The target is a nucleotidyltransferase: MSRTDRHRLGDILAAVEAIDQAEAVAHRHSDDGELPEVVLAAIQFHVFTIGEAVKALSAGVKDRQPGVPWSDIARMRDLIGHHYYKLDAAIVRATLGAPLDQLRTACEALLADDADQSPGTV

The starting binder is: MTWRQILILAKLFLKGYGNVRTPEEKKAAMAAYREIAPEDGDNNPTDEEISRVIDEAEEYRRQ

Predicted complex (target, then binder):
């Protein structure tokens, strides 16, 4: 995979980690499961950033993880960017858990596989 | 929810159908969703997929 694709995968993983940290901070200050508006806004921004990075990934990289719905993820960026609309909390919450876990696992696998088996790099 | 279902739900919210409570509202939401141009070719959701997202979103709100 290209150096640019590697950087985009890193950007995705950084955004996923930032979402986890924002959620963890919110839960330390509230036990009822309610996320503050500032945390919801942060999560939405990172979902937008993930969609940006996904749009920039090459098809060849995406084809190595065909179980990930890359096009649907990229379309979240289009939806957010075209409307500048604050997403409802239910939508923001729905990205947490399994959707982020799937994406994290796939990106980690792509980076690990490239590091071990890239014949053109050190 | 899957990323696909989240996208469907987000589009419904942008059309003003995020809080569907009656069968009439559900029918209107499904019709409004079909007015959105396909963004990805043959990846248009079926009426059953949209209906399922509406029902799951209502159940999630009740929690």
């Amino acid at each position: 995979m290209s150096r640019t694709d590697r950087h985009r995968l890193g950007d995705i993983l950084a955004a996923v980690e930032a979402i986890d940290q924002a959620e963890a901070v919110a839960h330390r200050h509230s036990d009822d499961g309610e996320l503050p508006e500032v945390v919801l806004a942060a999560i939405q921004f990172h979902v937008f950033t993930i969609g940006e990075a996904v749009k920039a990934l090459s098809a060849g990289v995406k084809d190595r993880q065909p179980g990930v719905p890359w096009s649907d993820i990229a379309r979240m960026r289009d939806l957010i960017g075209h409307h500048y609309y604050k997403l409802d909390a239910a939508i923001v919450r729905a990205t947490l858990g399994a959707p982020l876990d799937q994406l994290r696992t796939a990106c980690e696998a792509l980076l690990a596989d490239d590091a071990d088996q890239s014949p053109g790099t050190v | 929810m899957t990323w696909r279902q989240i996208l469907i739900l987000a589009k419904l919210f942008l059309k003003g159908y995020g809080n569907v409570r009656t069968p009439e509202e559900k029918k209107a939401a499904m019709a409004a969703y079909r007015e959105i141009a396909p963004e990805d070719g043959d990846n248009n959701p079926t009426d059953e997929e949209i209906s399922r997202v509406i029902d799951e979103a209502e159940e999630y709100r009740r929690q």

Every structure and binding outcome here is a computed prediction, not a measurement.

We begin by changing the binder's tryptophan 3 to serine and leucine 9 to valine, both in helix 1. Trp3 nestles among target Pro69, Ile73, Met76, Thr95, Pro99 and Leu100, hydrogen-bonding to Pro99's backbone, while Leu9 touches target Ile91. The modeled complex suggests that the pair greatly loosens binding. No reliable placement emerges, plausibly because serine cannot fill the ring's space, though valine may contribute.

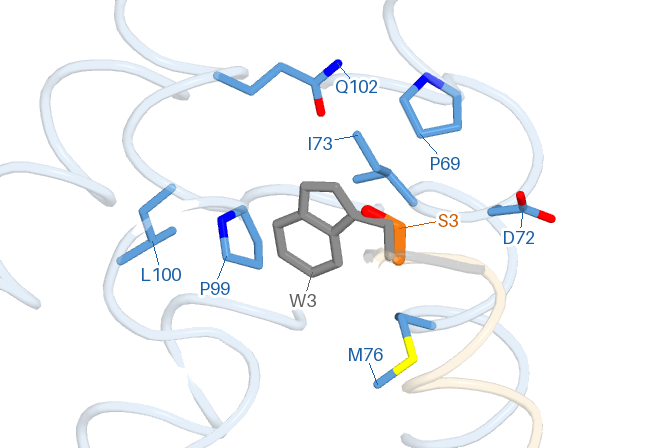
Tryptophan 3 (gray) to serine (orange), overlaid on the earlier pose, with target residues including Ile73, Met76 and Pro99 in blue. Each close-up shows one of several predicted models, with close polar atoms joined by dashes; some don't hold up in repeat predictions, and the text doesn't count them.

Consider phenylalanine 13 to arginine with tyrosine 60 to aspartate. Phe13, in helix 1, rests against target Asp88 and Ile91; Tyr60, in helix 3, grazes target Arg93. In the prediction, this tends to leave binding alone. Arg13 keeps both neighbors and forms a salt bridge with Asp88, but Asp60 finds no steady partner and binder Leu7 loses target Asp72. Gains and losses may cancel.

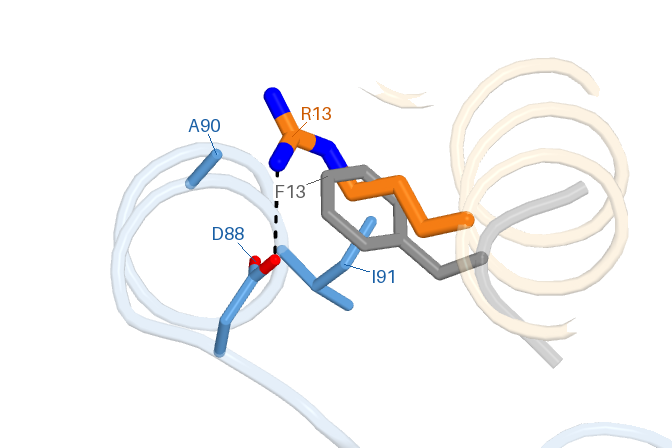
Phenylalanine 13 to arginine, with target Asp88, Ala90 and Ile91.

Now we look at isoleucine 6 to glutamate with tyrosine 60 to arginine. Ile6, in helix 1, lies against target Met76, Ala94, Thr95 and Pro99; Tyr60 skims target Arg93. The predicted call is reduced binding. The binder's placement becomes uncertain, perhaps because burying charge on that largely nonpolar patch is costly.

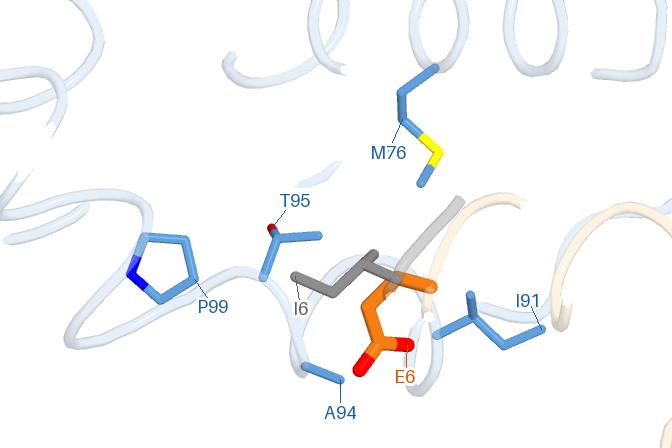
Isoleucine 6 to glutamate, with target Met76, Ala94 and Pro99.

Next come isoleucine 6 to valine, on that same patch, and asparagine 43 to aspartate, at a loop residue hydrogen-bonded to target Asp72. Here is the call: predicted binding is about flat. The shorter Val6 loses target Pro99. Asp43 pairs with target Arg75 but sits near the like-charged Asp72, so repulsion may offset attraction.

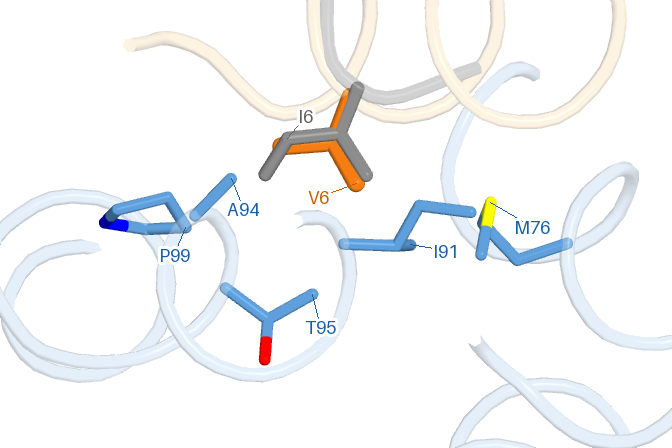
Isoleucine 6 to valine, with target Met76, Thr95 and Pro99.

Take tryptophan 3 to phenylalanine, in the pocket around target Ile73 and Pro99. Basically, this pushes predicted binding downward. The model settles on no dependable arrangement. Phenylalanine is smaller and lacks tryptophan's hydrogen-bond donor, so aromatic character alone seems insufficient.

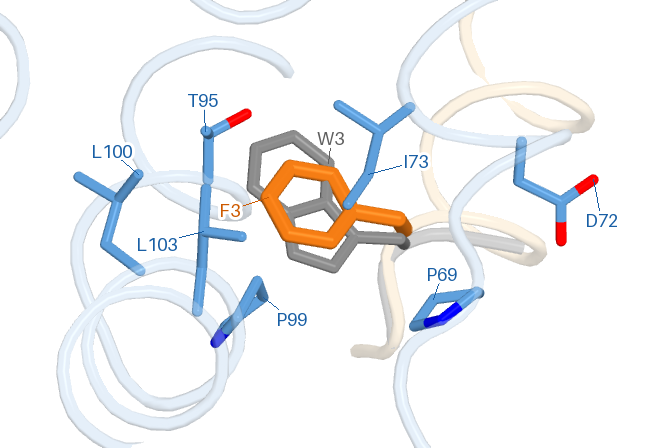
Tryptophan 3 to phenylalanine, with target Ile73, Pro99 and Leu100.

This step changes leucine 14 to arginine in helix 1 and aspartate 40 to phenylalanine in helix 2. Leu14 contacts target Leu79, His83 and Tyr85; Asp40 brushes target Arg75. The modeled complex suggests much tighter binding, and this becomes the running best. Arg14 keeps those contacts and hydrogen-bonds to Leu79's backbone, while Phe40 lies against Arg75, possibly a cation–π attraction. Either could help. Elsewhere, binder Ala10, Tyr60 and Arg61 gain target Leu79, Ala94 and Asp88 respectively, while binder Asn43 loses its hydrogen bond.

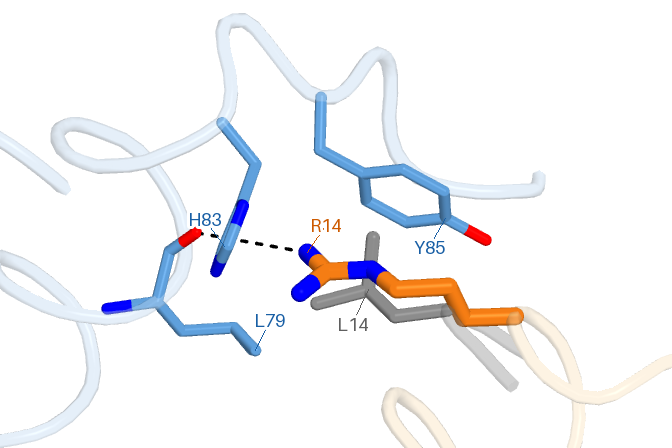
Leucine 14 to arginine, with target Leu79, His83 and Tyr85.

With both replacements carried forward, consider tryptophan 3 to methionine, in the pocket spanning target Pro69 to Leu100. This tends to worsen predicted binding. Met3 touches target Pro69, Asp72, Ile73 and Met76 but misses Thr95, Pro99 and Leu100. A slim, flexible chain apparently covers only one side of the pocket.

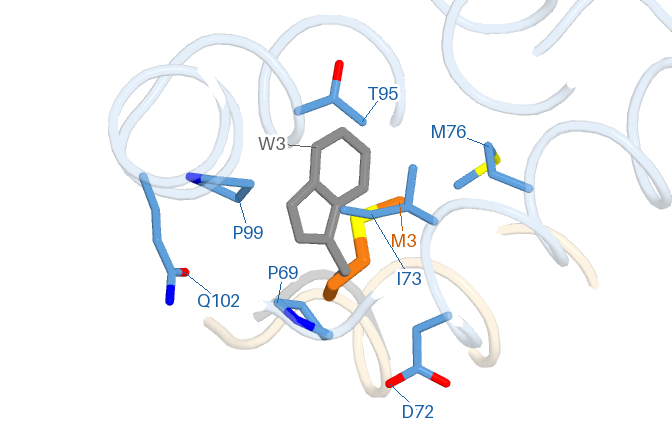
Tryptophan 3 to methionine, with target Pro69, Ile73 and Met76.

We look next at arginine 14 to leucine with glutamine 63 to glutamate. Arg14 holds the backbone of target Leu79; the terminal Gln63 grazes target Glu34 and Arg93. The predicted call is sharply reduced binding. Leu14 retains only target Tyr85, and the binder loses contacts with target Asp72 and Arg75. Removing arginine may unsettle the interface, though this step cannot separate the replacements.

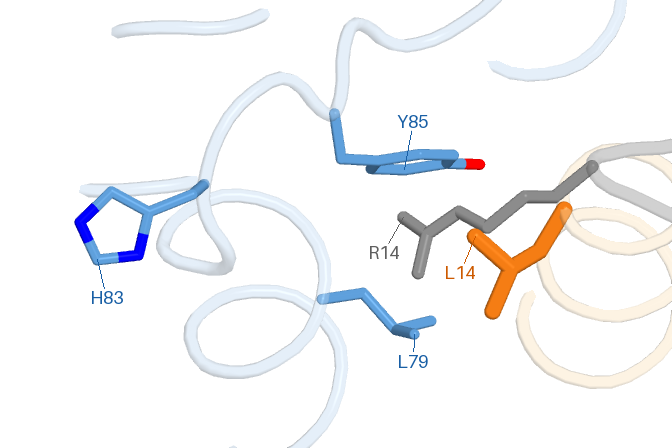
Arginine 14 to leucine, with target Leu79, His83 and Tyr85.

Now take leucine 7 to tyrosine, in helix 1, where Leu7 meets target Asp72, Arg75 and Met76. Here is the call: predicted binding is down. Tyr7 trades Asp72 for target Leu79, which binder Ala10 no longer touches. The larger ring may crowd this spot.

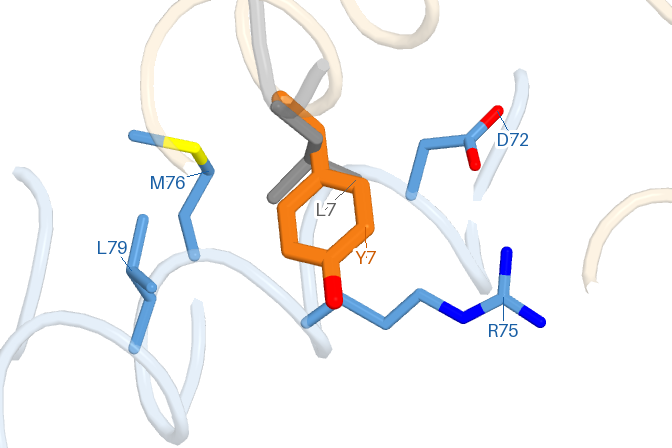
Leucine 7 to tyrosine, with target Asp72, Arg75, Met76 and Leu79.

In helix 3, we have tyrosine 60 to leucine and arginine 61 to lysine. Tyr60 now rests on target Ala90, Arg93 and Ala94; Arg61 pairs with target Asp88. Basically, these push predicted binding upward, and both join the running best. Leu60 keeps the two alanines, Lys61 only skims Asp88 and Ala90, and binder Gln63 settles against Arg93. Leucine may suit this small nonpolar surface, but neither replacement is tested alone.

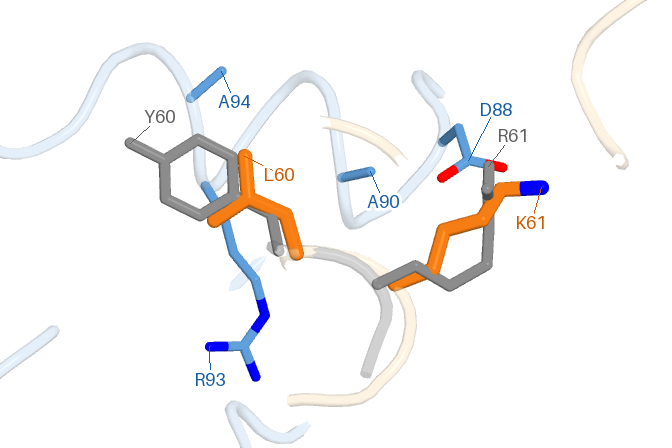
Tyrosine 60 to leucine and arginine 61 to lysine, with target Asp88, Ala90, Arg93 and Ala94.

Next are methionine 1 to isoleucine and arginine 4 to threonine. Met1, at the chain's start, touches target Ala94; Arg4, in helix 1, forms a salt bridge with target Asp72. The modeled complex suggests far looser binding than the running best. Ile1 adds target Pro99, and Thr4 hydrogen-bonds to Asp72, probably a poor substitute for a charge pair.

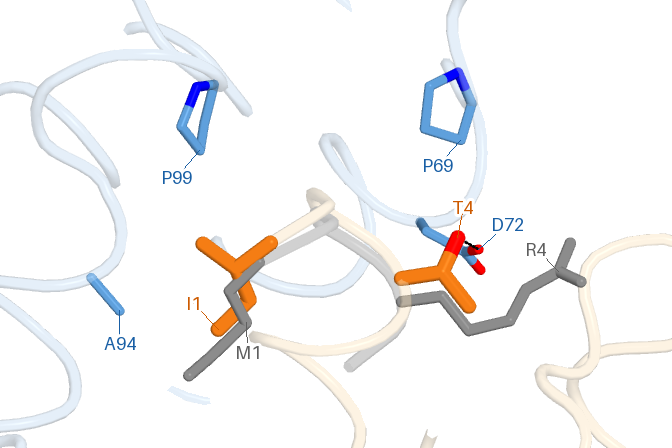
Methionine 1 to isoleucine and arginine 4 to threonine, with target Asp72, Ala94 and Pro99.

Consider isoleucine 6 to leucine with glutamate 39 to aspartate. Ile6 covers the patch beside target Met76; Glu39, in helix 2, makes a backbone hydrogen bond with target Arg75. This tends to worsen predicted binding greatly. Asp39 keeps that bond, but Leu6 loses Met76, and binder Trp3, Arg4 and Leu7 each lose a contact. Different branching may shift helix 1.

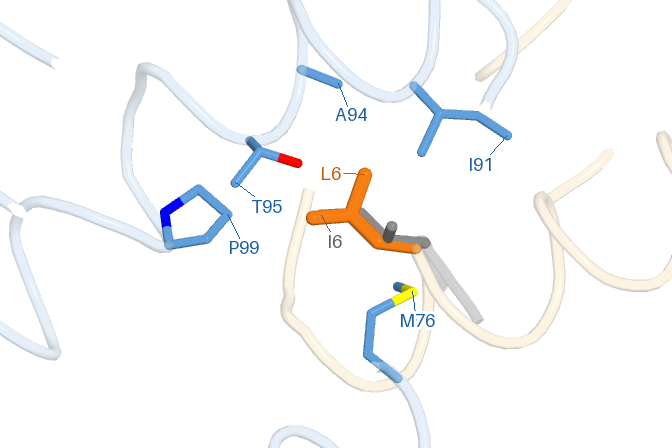
Isoleucine 6 to leucine, with target Met76, Ala94 and Pro99.

We turn to glycine 41 to glutamate, at a loop position with no steady target contact. The predicted call is greatly reduced binding. Glu41 merely brushes target Arg75, which gains a salt bridge with binder Asp42 but loses its bond to binder Glu39. Binder Met1 and Leu7 also lose contacts. Perhaps the loop needs glycine's backbone freedom.

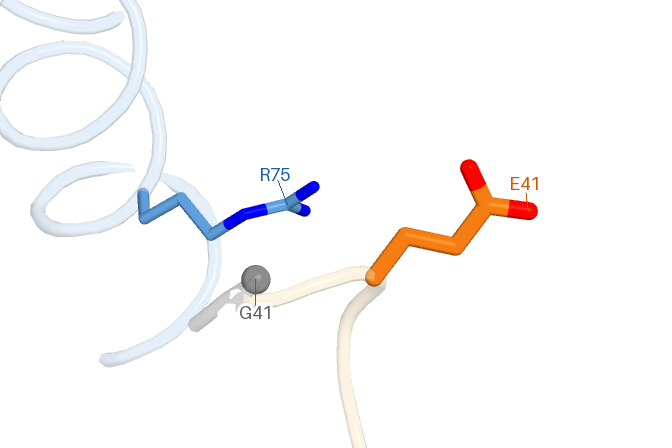
Glycine 41 to glutamate, with target Arg75 and the old binder overlaid on the new pose.

Now take phenylalanine 13 to glutamate and phenylalanine 40 to tyrosine. Phe13 contacts target Asp88 and Ile91, and Phe40 target Arg75. Here is the call: predicted binding is far down. Tyr40 keeps its partner, whereas Glu13 loses Ile91 and puts negative charge beside Asp88, the likelier problem.

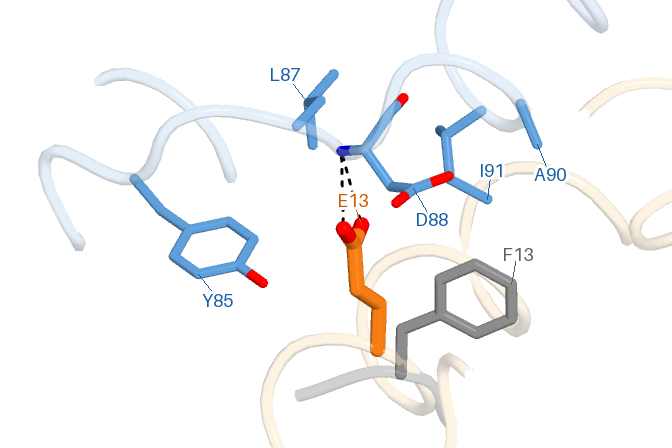
Phenylalanine 13 to glutamate, with target Asp88 and Ile91.

Next is tryptophan 3 to threonine, replacing the ring that reaches from target Ile73 to Pro99. Basically, this pushes predicted binding steeply downward. No trustworthy placement appears; threonine is probably too small and polar for the pocket.

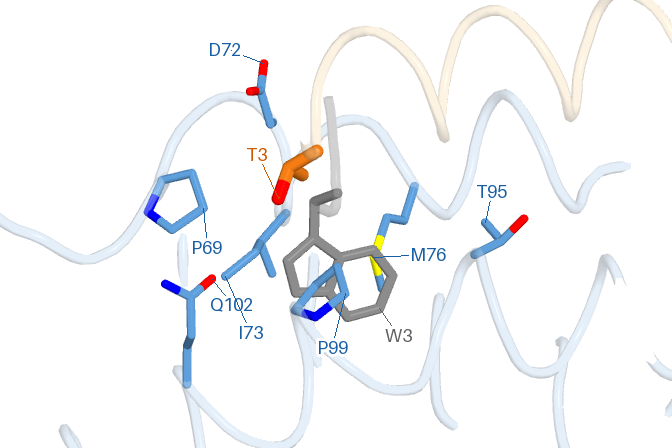
Tryptophan 3 to threonine, with target Ile73, Met76 and Pro99.

This step changes alanine 57 to glycine in helix 3, where Ala57 grazes target Ala90. The modeled complex suggests tighter binding, so the replacement enters the running best. Gly57 still only grazes Ala90, but binder Lys61 gains a salt bridge with target Asp88. Removing a methyl group may let the helix settle differently.

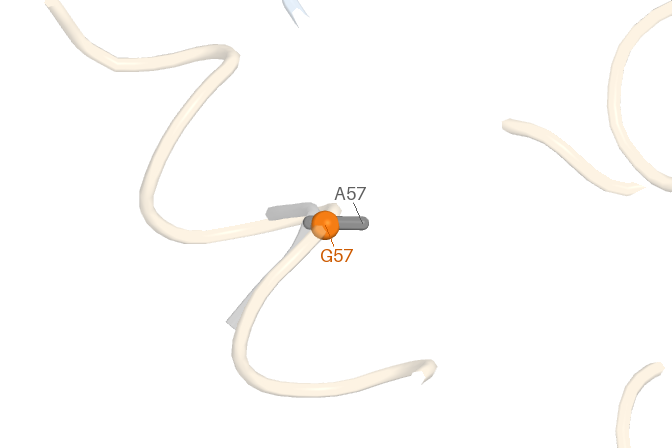
Alanine 57 to glycine, with no target residue near enough to draw.

Consider isoleucine 6 to valine with arginine 14 to lysine. Ile6 occupies its usual patch, while Arg14 now just brushes target His83. This tends to worsen predicted binding severely. Val6 loses target Thr95 and Pro99, and Lys14 touches target Tyr85. Valine's earlier tolerance casts suspicion on lysine, although that involves a different background and companion replacement.

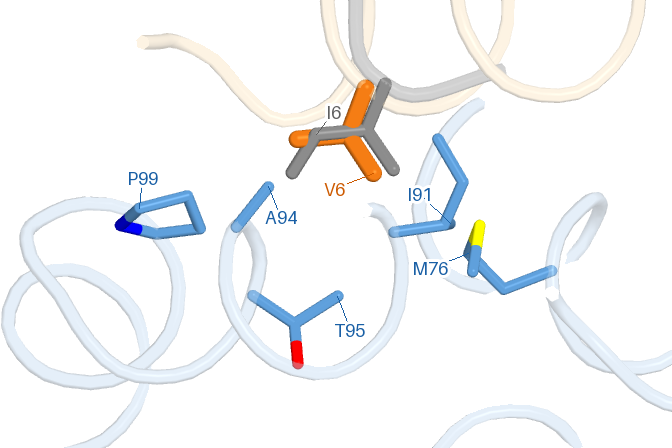
Isoleucine 6 to valine, with target Ala94, Thr95 and Pro99.

We look at arginine 4 to alanine, at the salt bridge with target Asp72. The predicted call is much weaker binding. Ala4 scarcely reaches target Pro69 and Asp72, and contacts rearrange as far away as binder Lys61 and Gln63. The charge pair likely helps hold the binder in position.

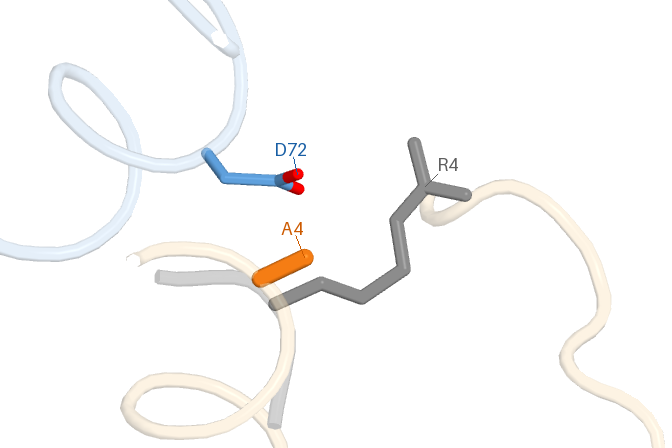
Arginine 4 to alanine, with target Asp72.

Now take arginine 14 to valine, where Arg14 lightly touches target His83. Here is the call: predicted binding is sharply down. Val14 contacts target Leu79, His83 and Tyr85, so local packing does not explain the drop. Binder Arg4, Ala10 and Leu60 lose target Asp72, Ile91 and Ala94 respectively while other contacts form, suggesting a shifted binder.

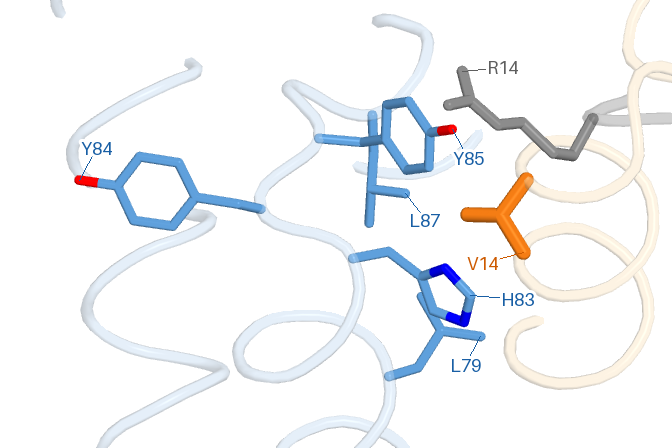
Arginine 14 to valine, with target Leu79, His83 and Tyr85.

The overall best carries Arg14, Phe40, Gly57, Leu60 and Lys61, has a confidently modeled interface, and is predicted to bind far better than the start.

Its sequence is: MTWRQILILAKLFRKGYGNVRTPEEKKAAMAAYREIAPEFGDNNPTDEEISRVIDEGEELKRQ

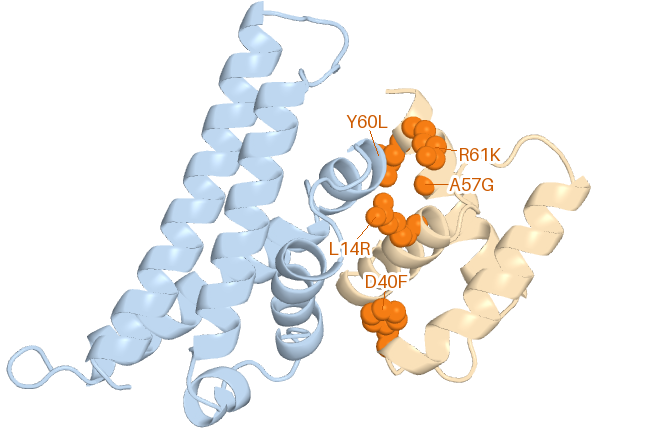
The final complex, with the target pale blue, the binder pale orange and side chains that differ from the start as orange spheres.

So what does this target want? The predictions favor an interface carried by the binder's helix 1: tryptophan at 3 for bulk and a hydrogen bond, arginine at 4 opposite target Asp72, and isoleucine at 6 and leucine at 7 against target Met76. Binder Leu9, Ala10 and Phe13 cover target Ile91. Arginine is favored at 14, although its final contacts do not show why. Support appears to come from phenylalanine at 40 against target Arg75, glycines at 41 and 57, leucine at 60 on the target's alanines, and lysine at 61 facing target Asp88. The predictions argue against shrinking positions 3, 4 or 14, tyrosine at 7 and glutamate at 41, and, from paired replacements only, against leucine at 6 or negative charge at 6 or 13.